Q: The target is bacterial large ribosomal subunit protein uL23: MKKTVFEIIRRPIVTEKSNYLSSYHNQYVFEVDKRATKTAIREAIETIFDVKVDRVNTMLVPAKQSRNLRNRQMRTRSSAYKKAIVTLAEGERIPIFEGVE

The starting nanobody, numbered sequentially, is: EVQLVESGGGLVQPGGSLTLSCAASGFTFSTAILAWYRQAPGKKRELVAGITANDFTMYADSVKGRFTISRDNAKNSVYLQMNSLRAEDTAVYYCAAFVRRRGSSDKDLYWGQGTLVTVSS

A model of the two together, with the target as the first chain:
Amino acid sequence: MKKTVFEIIRRPIVTEKSNYLSSYHNQYVFEVDKRATKTAIREAIETIFDVKVDRVNTMLVPAKQSRNLRNRQMRTRSSAYKKAIVTLAEGERIPIFEGVE
Amino acid sequence: EVQLVESGGGLVQPGGSLTLSCAASGFTFSTAILAWYRQAPGKKRELVAGITANDFTMYADSVKGRFTISRDNAKNSVYLQMNSLRAEDTAVYYCAAFVRRRGSSDKDLYWGQGTLVTVSS
């Protein structure tokens, strides 16, 4: 395998929305390598966190762009990235990302 | 018996640096997920940084680029290097360990008693 788990899973996305997903839907959100497959993401998460993954959904978040008013060209203001929503098997949790009482 | 003992807290000026240490015992350190949390008065305890058994690191956005978590399995210790400290970093910092329960996929959460970091002019 050419990529390590650290090259596949770039960082967790921790927001109030992602906290809701982890608390109520057992779903965790990560930024991942754009070329990572769902299978590679599943294996990486299972390795990193020692959990069983039920499902992975991915989406490409497009680059932010602005236009140059003088020539109407678009240019990239930030890079596109891939987001993964990882659903764990029943009974599996990643408590480090959940709220703490 | 699980124990987590934090040290290294204190008073520091804005822009300064501080290293927190947490010595652990009573569990298999090398396979646990270790974390630093903090709690300021009147606020929820929040994740600051985490590190997995295979050295995957995680940071709150507010500390990214300024704080570095590391672990030393030979010394059963986890560290938080805090640089470029700001007044909003003032809090009690807690070491936490997520330890797999024997015979289960569940993980138990253990806390240290906390160490106070005060960032003030």

A: All structures and binding changes here are computed predictions, not experimental observations.

Q: The first trial is Phe56Glu+Ser105His. The binder's Phe56, in CDR2, rests against target Phe6, Ile9, Pro12, Ile48 and Phe49, while its Ser105, in CDR3, grazes target Glu92. Should I expect binding to stay intact or change?

A: Change, much for the worse in the prediction, so the start remains the working design. No reliable pose emerges. A charge probably suits that hydrophobic patch poorly, but neither replacement is tested alone.

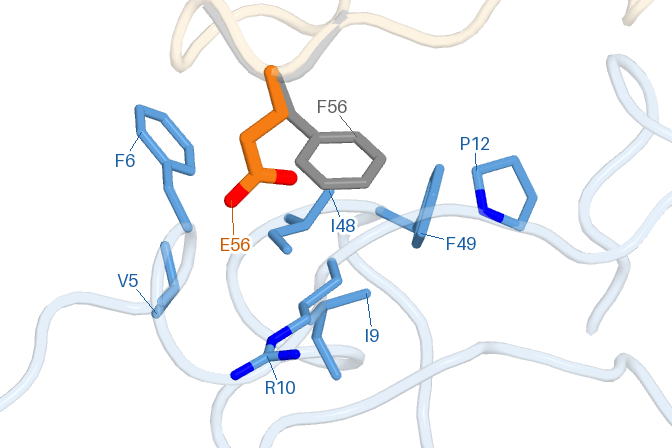
Phe56Glu overlaid on the earlier pose, with the old side chain gray, the new one orange, and target residues including Phe6, Ile9 and Phe49 blue. Each close-up shows one of several predicted models, with close polar atoms joined by dashes; the text follows the consensus of the predictions, so the two can differ.

Q: Is Ser105Arg, at that same position beside target Glu92, worth pursuing?

A: Yes, it is predicted to bind better and joins the working design. Arg105 lies against target Val51 and forms a salt bridge with Glu92, suggesting that length and positive charge help in this setting.

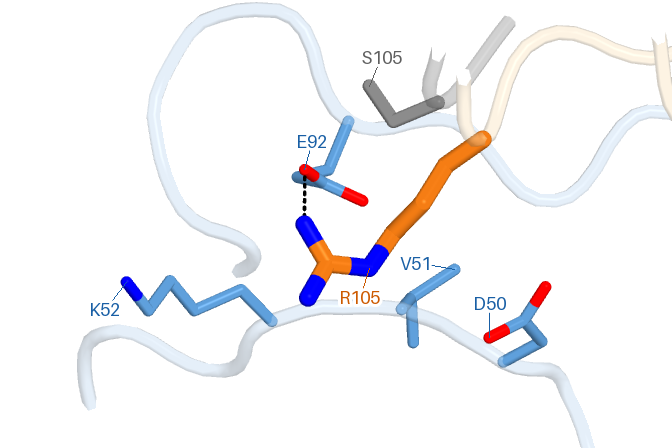
Ser105Arg with target Asp50, Val51, Lys52 and Glu92.

Q: True or false: Phe56Leu, replacing the ring on the target's hydrophobic patch, would favor binding.

A: False; predicted binding weakens, and Phe56 stays. The variant cannot be placed with confidence, but leucine is also hydrophobic, so the patch may need a ring's broad surface.

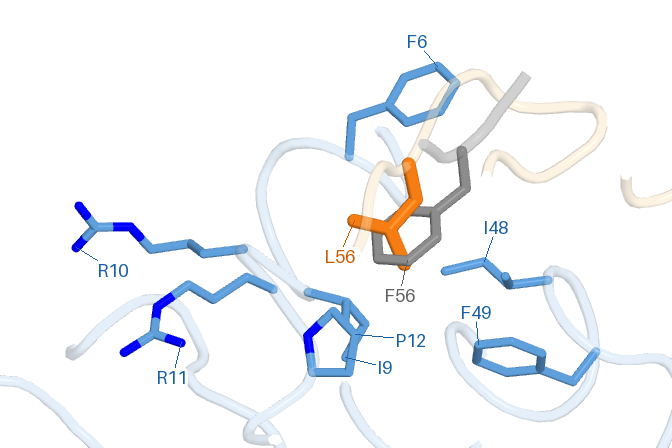
Phe56Leu with target Phe6, Ile9, Pro12 and Phe49.

Q: The binder's Arg100, in CDR3, forms a salt bridge with target Asp50. Does Arg100Tyr bind more poorly than the working design, as my colleague thinks?

A: Yes, according to the prediction, so Arg100 stays. The pose is uncertain, though losing the charge that pairs with Asp50 is a plausible cause.

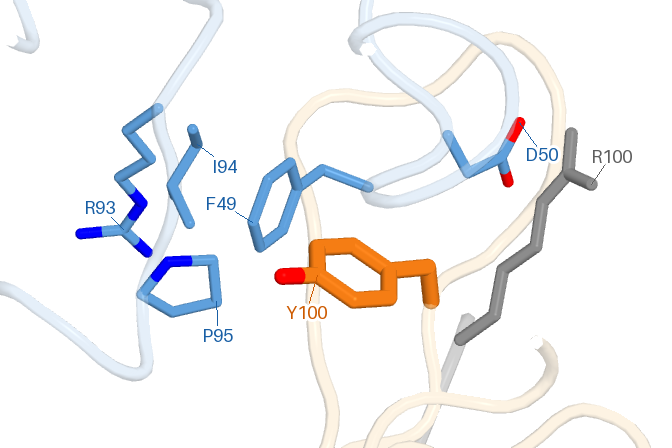
Arg100Tyr with target Phe49, Asp50 and Arg93.

Q: The binder's Phe98, in CDR3, sits against target Pro95 and Ile96. Should Phe98Tyr be avoided?

A: Yes, modelled binding drops, and it is set aside. Tyrosine touches the same two residues, so the contacts do not explain the loss.

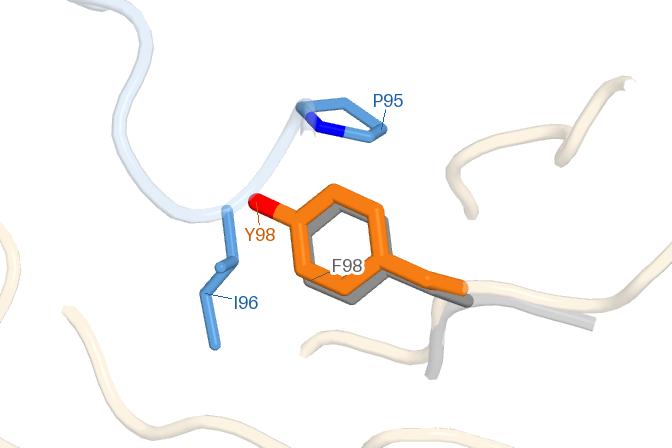
Phe98Tyr with target Pro95 and Ile96.

Q: The binder's Met58, in CDR2, touches target Pro12, Phe49, Ile96 and Phe97, and its Arg105 pairs with target Glu92. Would Met58Val+Arg105Tyr leave binding intact or change it?

A: Change it, for the worse in the model, and neither is kept. There is no dependable pose. Valine's shorter reach, the lost charge, or both could be responsible.

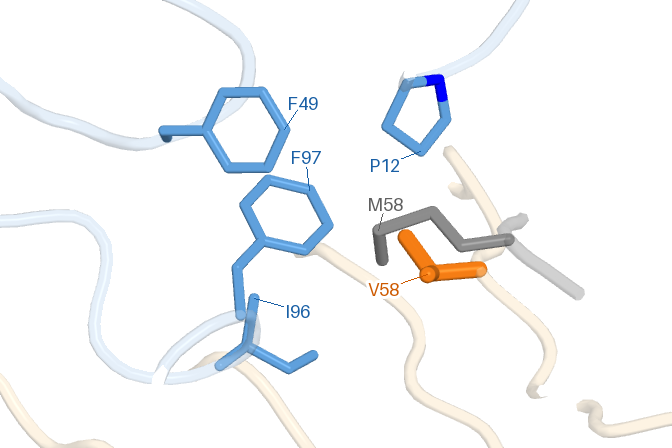
Met58Val with target Pro12, Phe49, Ile96 and Phe97.

Q: Is Arg105Gly, replacing the side chain that meets target Val51 and Glu92, worth pursuing?

A: No, it is expected to bind worse, so Arg105 remains. Glycine only brushes Glu92, suggesting that this working design relies on the arginine's contacts.

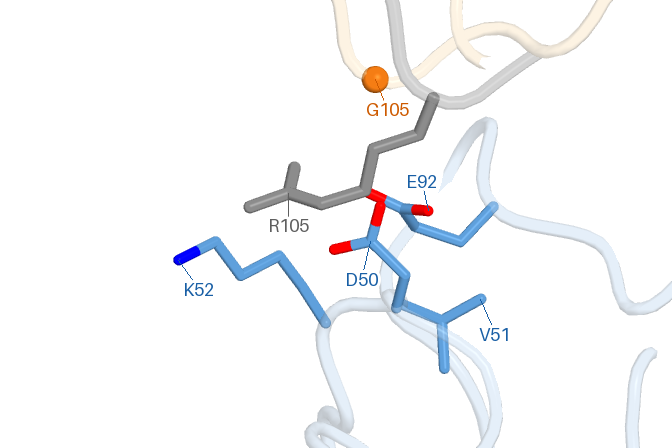
Arg105Gly with target Val51 and Glu92.

Q: The binder's Asn54, in CDR2, hydrogen-bonds to the backbone of target Thr47. True or false: Asn54Leu would favor binding.

A: False; predicted binding is about the same, and Asn54 stays. Leucine leans on target Phe6 and Thr47, perhaps offsetting the lost hydrogen bond.

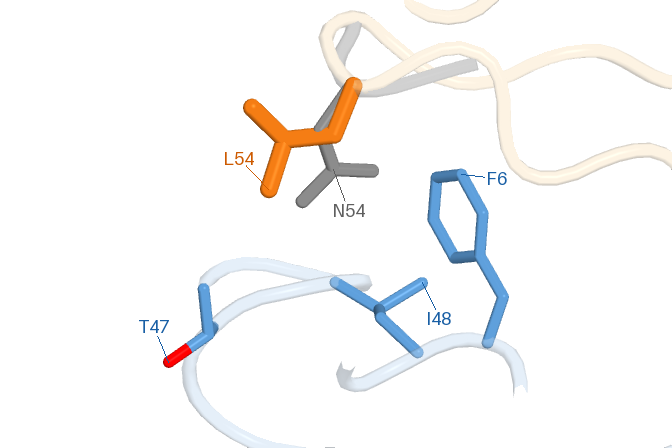
Asn54Leu with target Phe6, Thr47 and Ile48.

Q: My colleague thinks Phe98Glu, replacing the ring against target Pro95 and Ile96, weakens binding. Is that so?

A: No, it is predicted to bind more strongly and enters the working design. Glu98 still touches Pro95 and hydrogen-bonds to the Ile96 backbone. Binder Ile33 and Ala35 also gain contact with target Ile96, while some framework contacts disappear. The new bond and this resettling may together explain the gain.

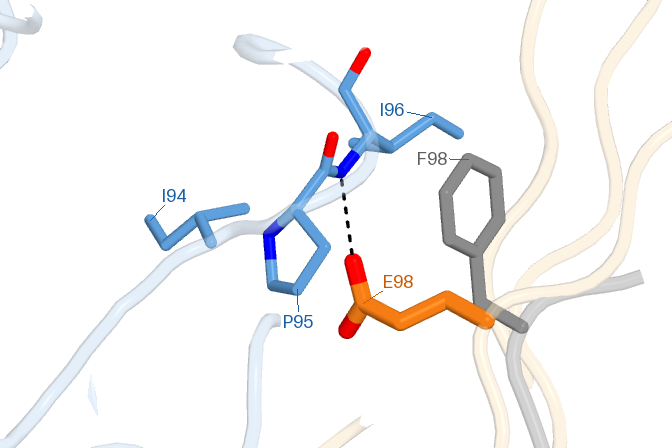
Phe98Glu with target Ile94, Pro95 and Ile96.

Q: Should Phe56Met+Arg100Ser be avoided? It replaces both the ring on the hydrophobic patch and the partner of target Asp50.

A: Yes, computed binding falls sharply, and the working design stands. Met56 reaches only target Ile9, Pro12 and Phe49, and Ser100 scarcely meets target Asp50. Reduced packing and the missing salt bridge probably both matter, though their shares are unknown.

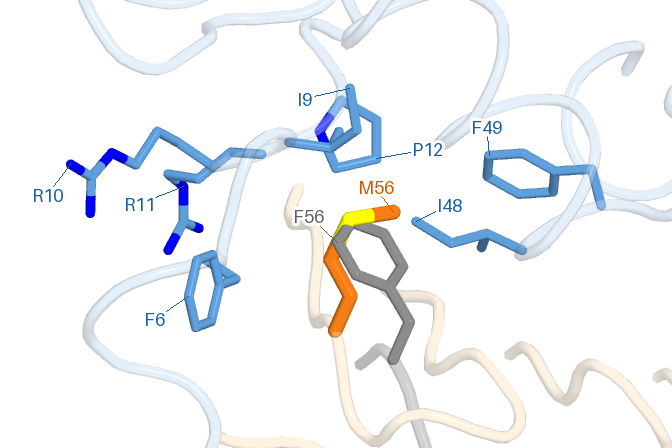
Phe56Met with target Phe6, Ile9, Pro12 and Phe49.

Q: The binder's Ile33, in CDR1, touches target Phe49 and Ile96. Should I expect Ile33Leu to preserve binding or alter it?

A: Alter it: the prediction is worse, so Ile33 stays. Leucine keeps Phe49 but loses Ile96, suggesting that where the side chain branches matters.

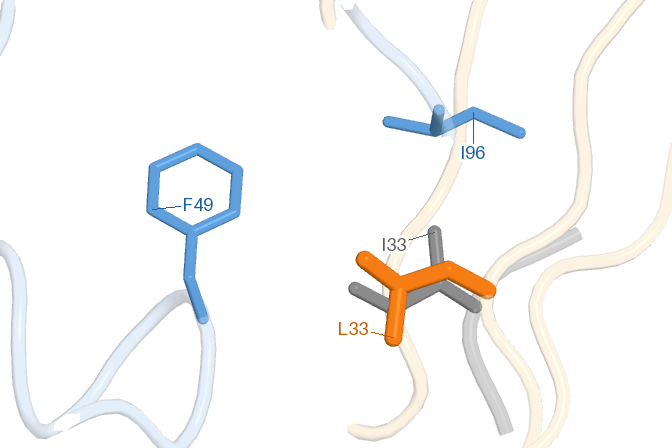
Ile33Leu with target Phe49 and Ile96.

Q: Is Arg100Lys, at the salt bridge to target Asp50, worth pursuing?

A: Not for binding, which is essentially unchanged in the model, so Arg100 is retained. Lysine preserves the bridge, consistent with positive charge being the main requirement.

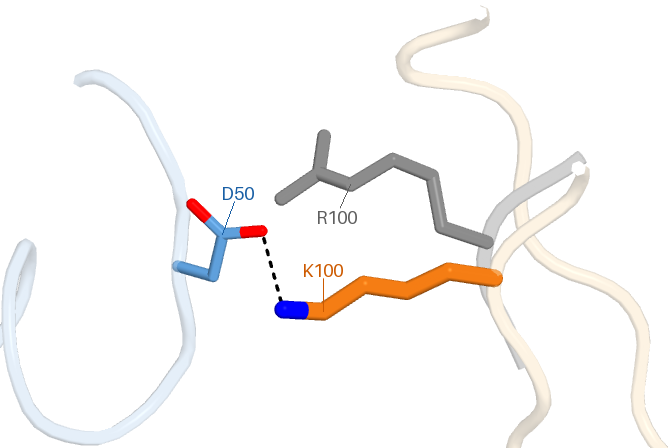
Arg100Lys with target Asp50.

Q: The binder's Arg105 now bonds to the target's Asp50 backbone while pairing with Glu92. True or false: Arg105Gly would favor binding in this working design.

A: False; predicted binding is about level, and Arg105 stays. Glycine makes no lasting contact, but binder Tyr37 gains contacts with target Gly99 and Val100, as does binder Glu98 with target Ile96. These may compensate, so the arginine's value seems to depend on the surrounding interface.

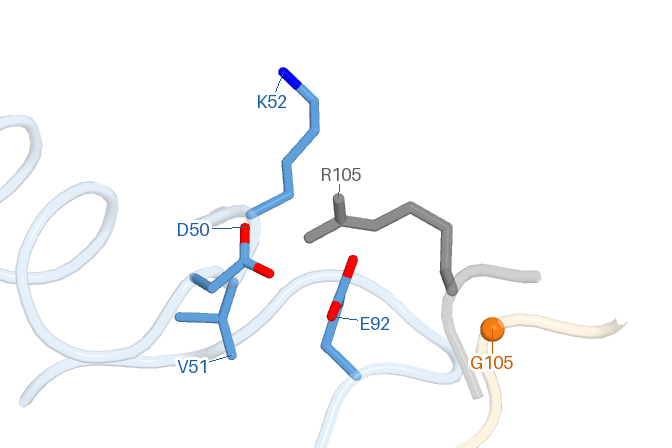
Arg105Gly with target Asp50 and Glu92.

Q: The binder's Phe56 covers the hydrophobic patch, and its Met58 touches target Pro12, Phe49 and Phe97. My colleague expects Phe56Tyr+Met58Phe to bind more poorly. Do you agree?

A: No, modelled binding is stronger, and both join the working design. Tyr56 keeps much of the packing and adds a hydrogen bond to the target's Ile9 backbone. Phe58 rests on target Pro12 and Phe97, and binder Arg45 gains a salt bridge with target Glu101. Keeping a ring while adding a hydroxyl may help, but neither replacement can take the credit alone.

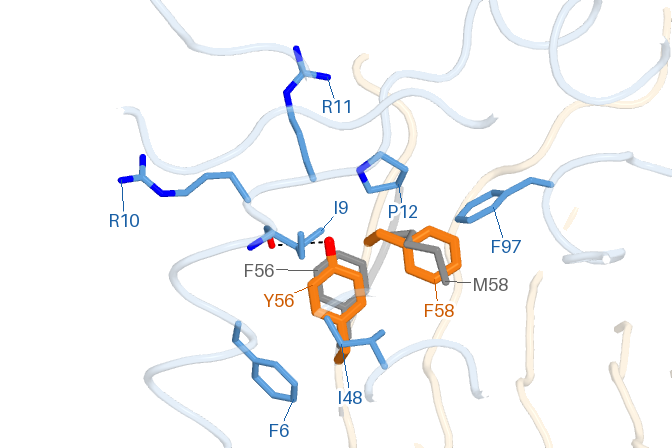
Phe56Tyr+Met58Phe with target Phe6, Ile9, Pro12 and Phe97.

Q: The binder's Ile33 now touches target Ile96, and its Thr52, in CDR2, touches target Phe49. Should Ile33Thr+Thr52Asn be avoided?

A: Yes, predicted binding drops steeply, and neither is kept. Thr33 hardly reaches target Ile96. Asn52 trades its packing for a hydrogen bond to the target's Ile48 backbone, and binder Asn54 loses its contacts. Lost hydrophobic contact is a likely cause, at either position or both.

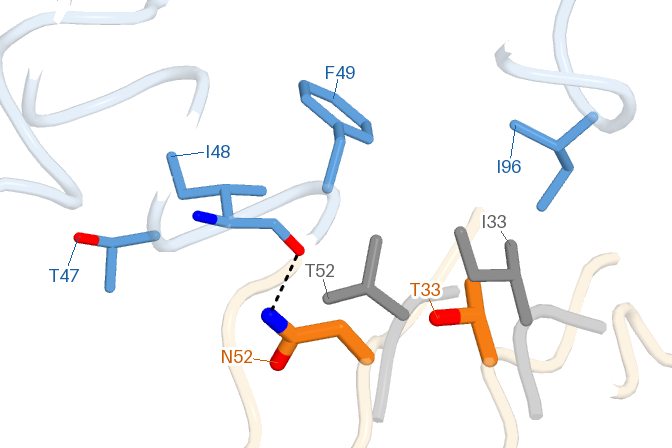
Ile33Thr+Thr52Asn with target Thr47, Ile48, Phe49 and Ile96.

Q: The binder's Asn54 meets target Phe6 and Thr47. Its Lys107, in CDR3, bonds to the target backbone at Phe49, Asp50 and Arg93 and touches Pro95. Would Asn54Val+Lys107Arg leave binding intact or change it?

A: Leave it about intact, by prediction, so the working design stands. Val54 touches target Phe6 and Ile48, while Arg107 keeps the lysine's partners except target Arg93. Added packing may balance the lost hydrogen bonds.

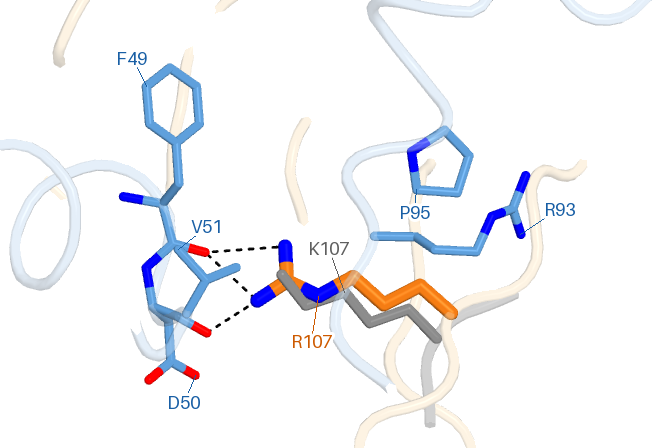
Lys107Arg with target Phe49, Asp50, Arg93 and Pro95.

Q: Which design ranks best overall?

A: The one carrying Phe56Tyr+Met58Phe+Phe98Glu+Ser105Arg, predicted to bind far better than the start, with moderate confidence in its interface. Its sequence is: EVQLVESGGGLVQPGGSLTLSCAASGFTFSTAILAWYRQAPGKKRELVAGITANDYTFYADSVKGRFTISRDNAKNSVYLQMNSLRAEDTAVYYCAAEVRRRGSRDKDLYWGQGTLVTVSS

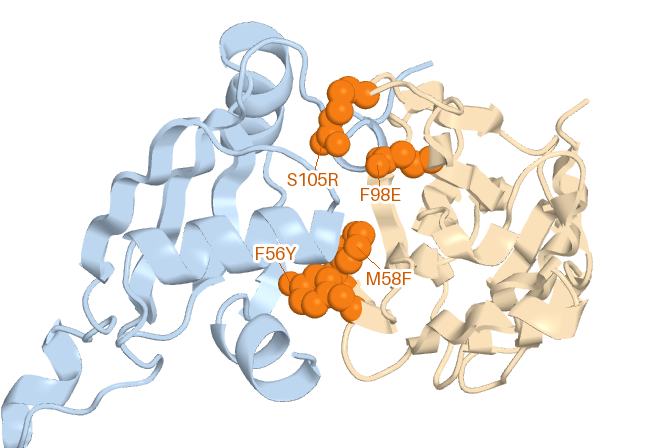
The final complex, with the target pale blue, the binder pale orange, and side chains differing from the start as orange spheres.

Q: What does this target want from a binder?

A: The predictions favor an aromatic ring at binder position 56, over target Phe6, Ile9, Ile48 and Phe49, with Tyr56 and Phe58 the best pairing tried. Around target Pro95 and Ile96, they favor binder Glu98 for its backbone hydrogen bond and Ile33 for packing. They also favor a positive charge at binder position 100, facing target Asp50. Binder Arg105, facing target Glu92, helps in some settings, while binder position 54 tolerates hydrophobic alternatives.

They disfavor losing the binder's ring at 56 or its charge at 100, placing tyrosine at 98 or leucine at 33, and making 33 and 52 more polar together.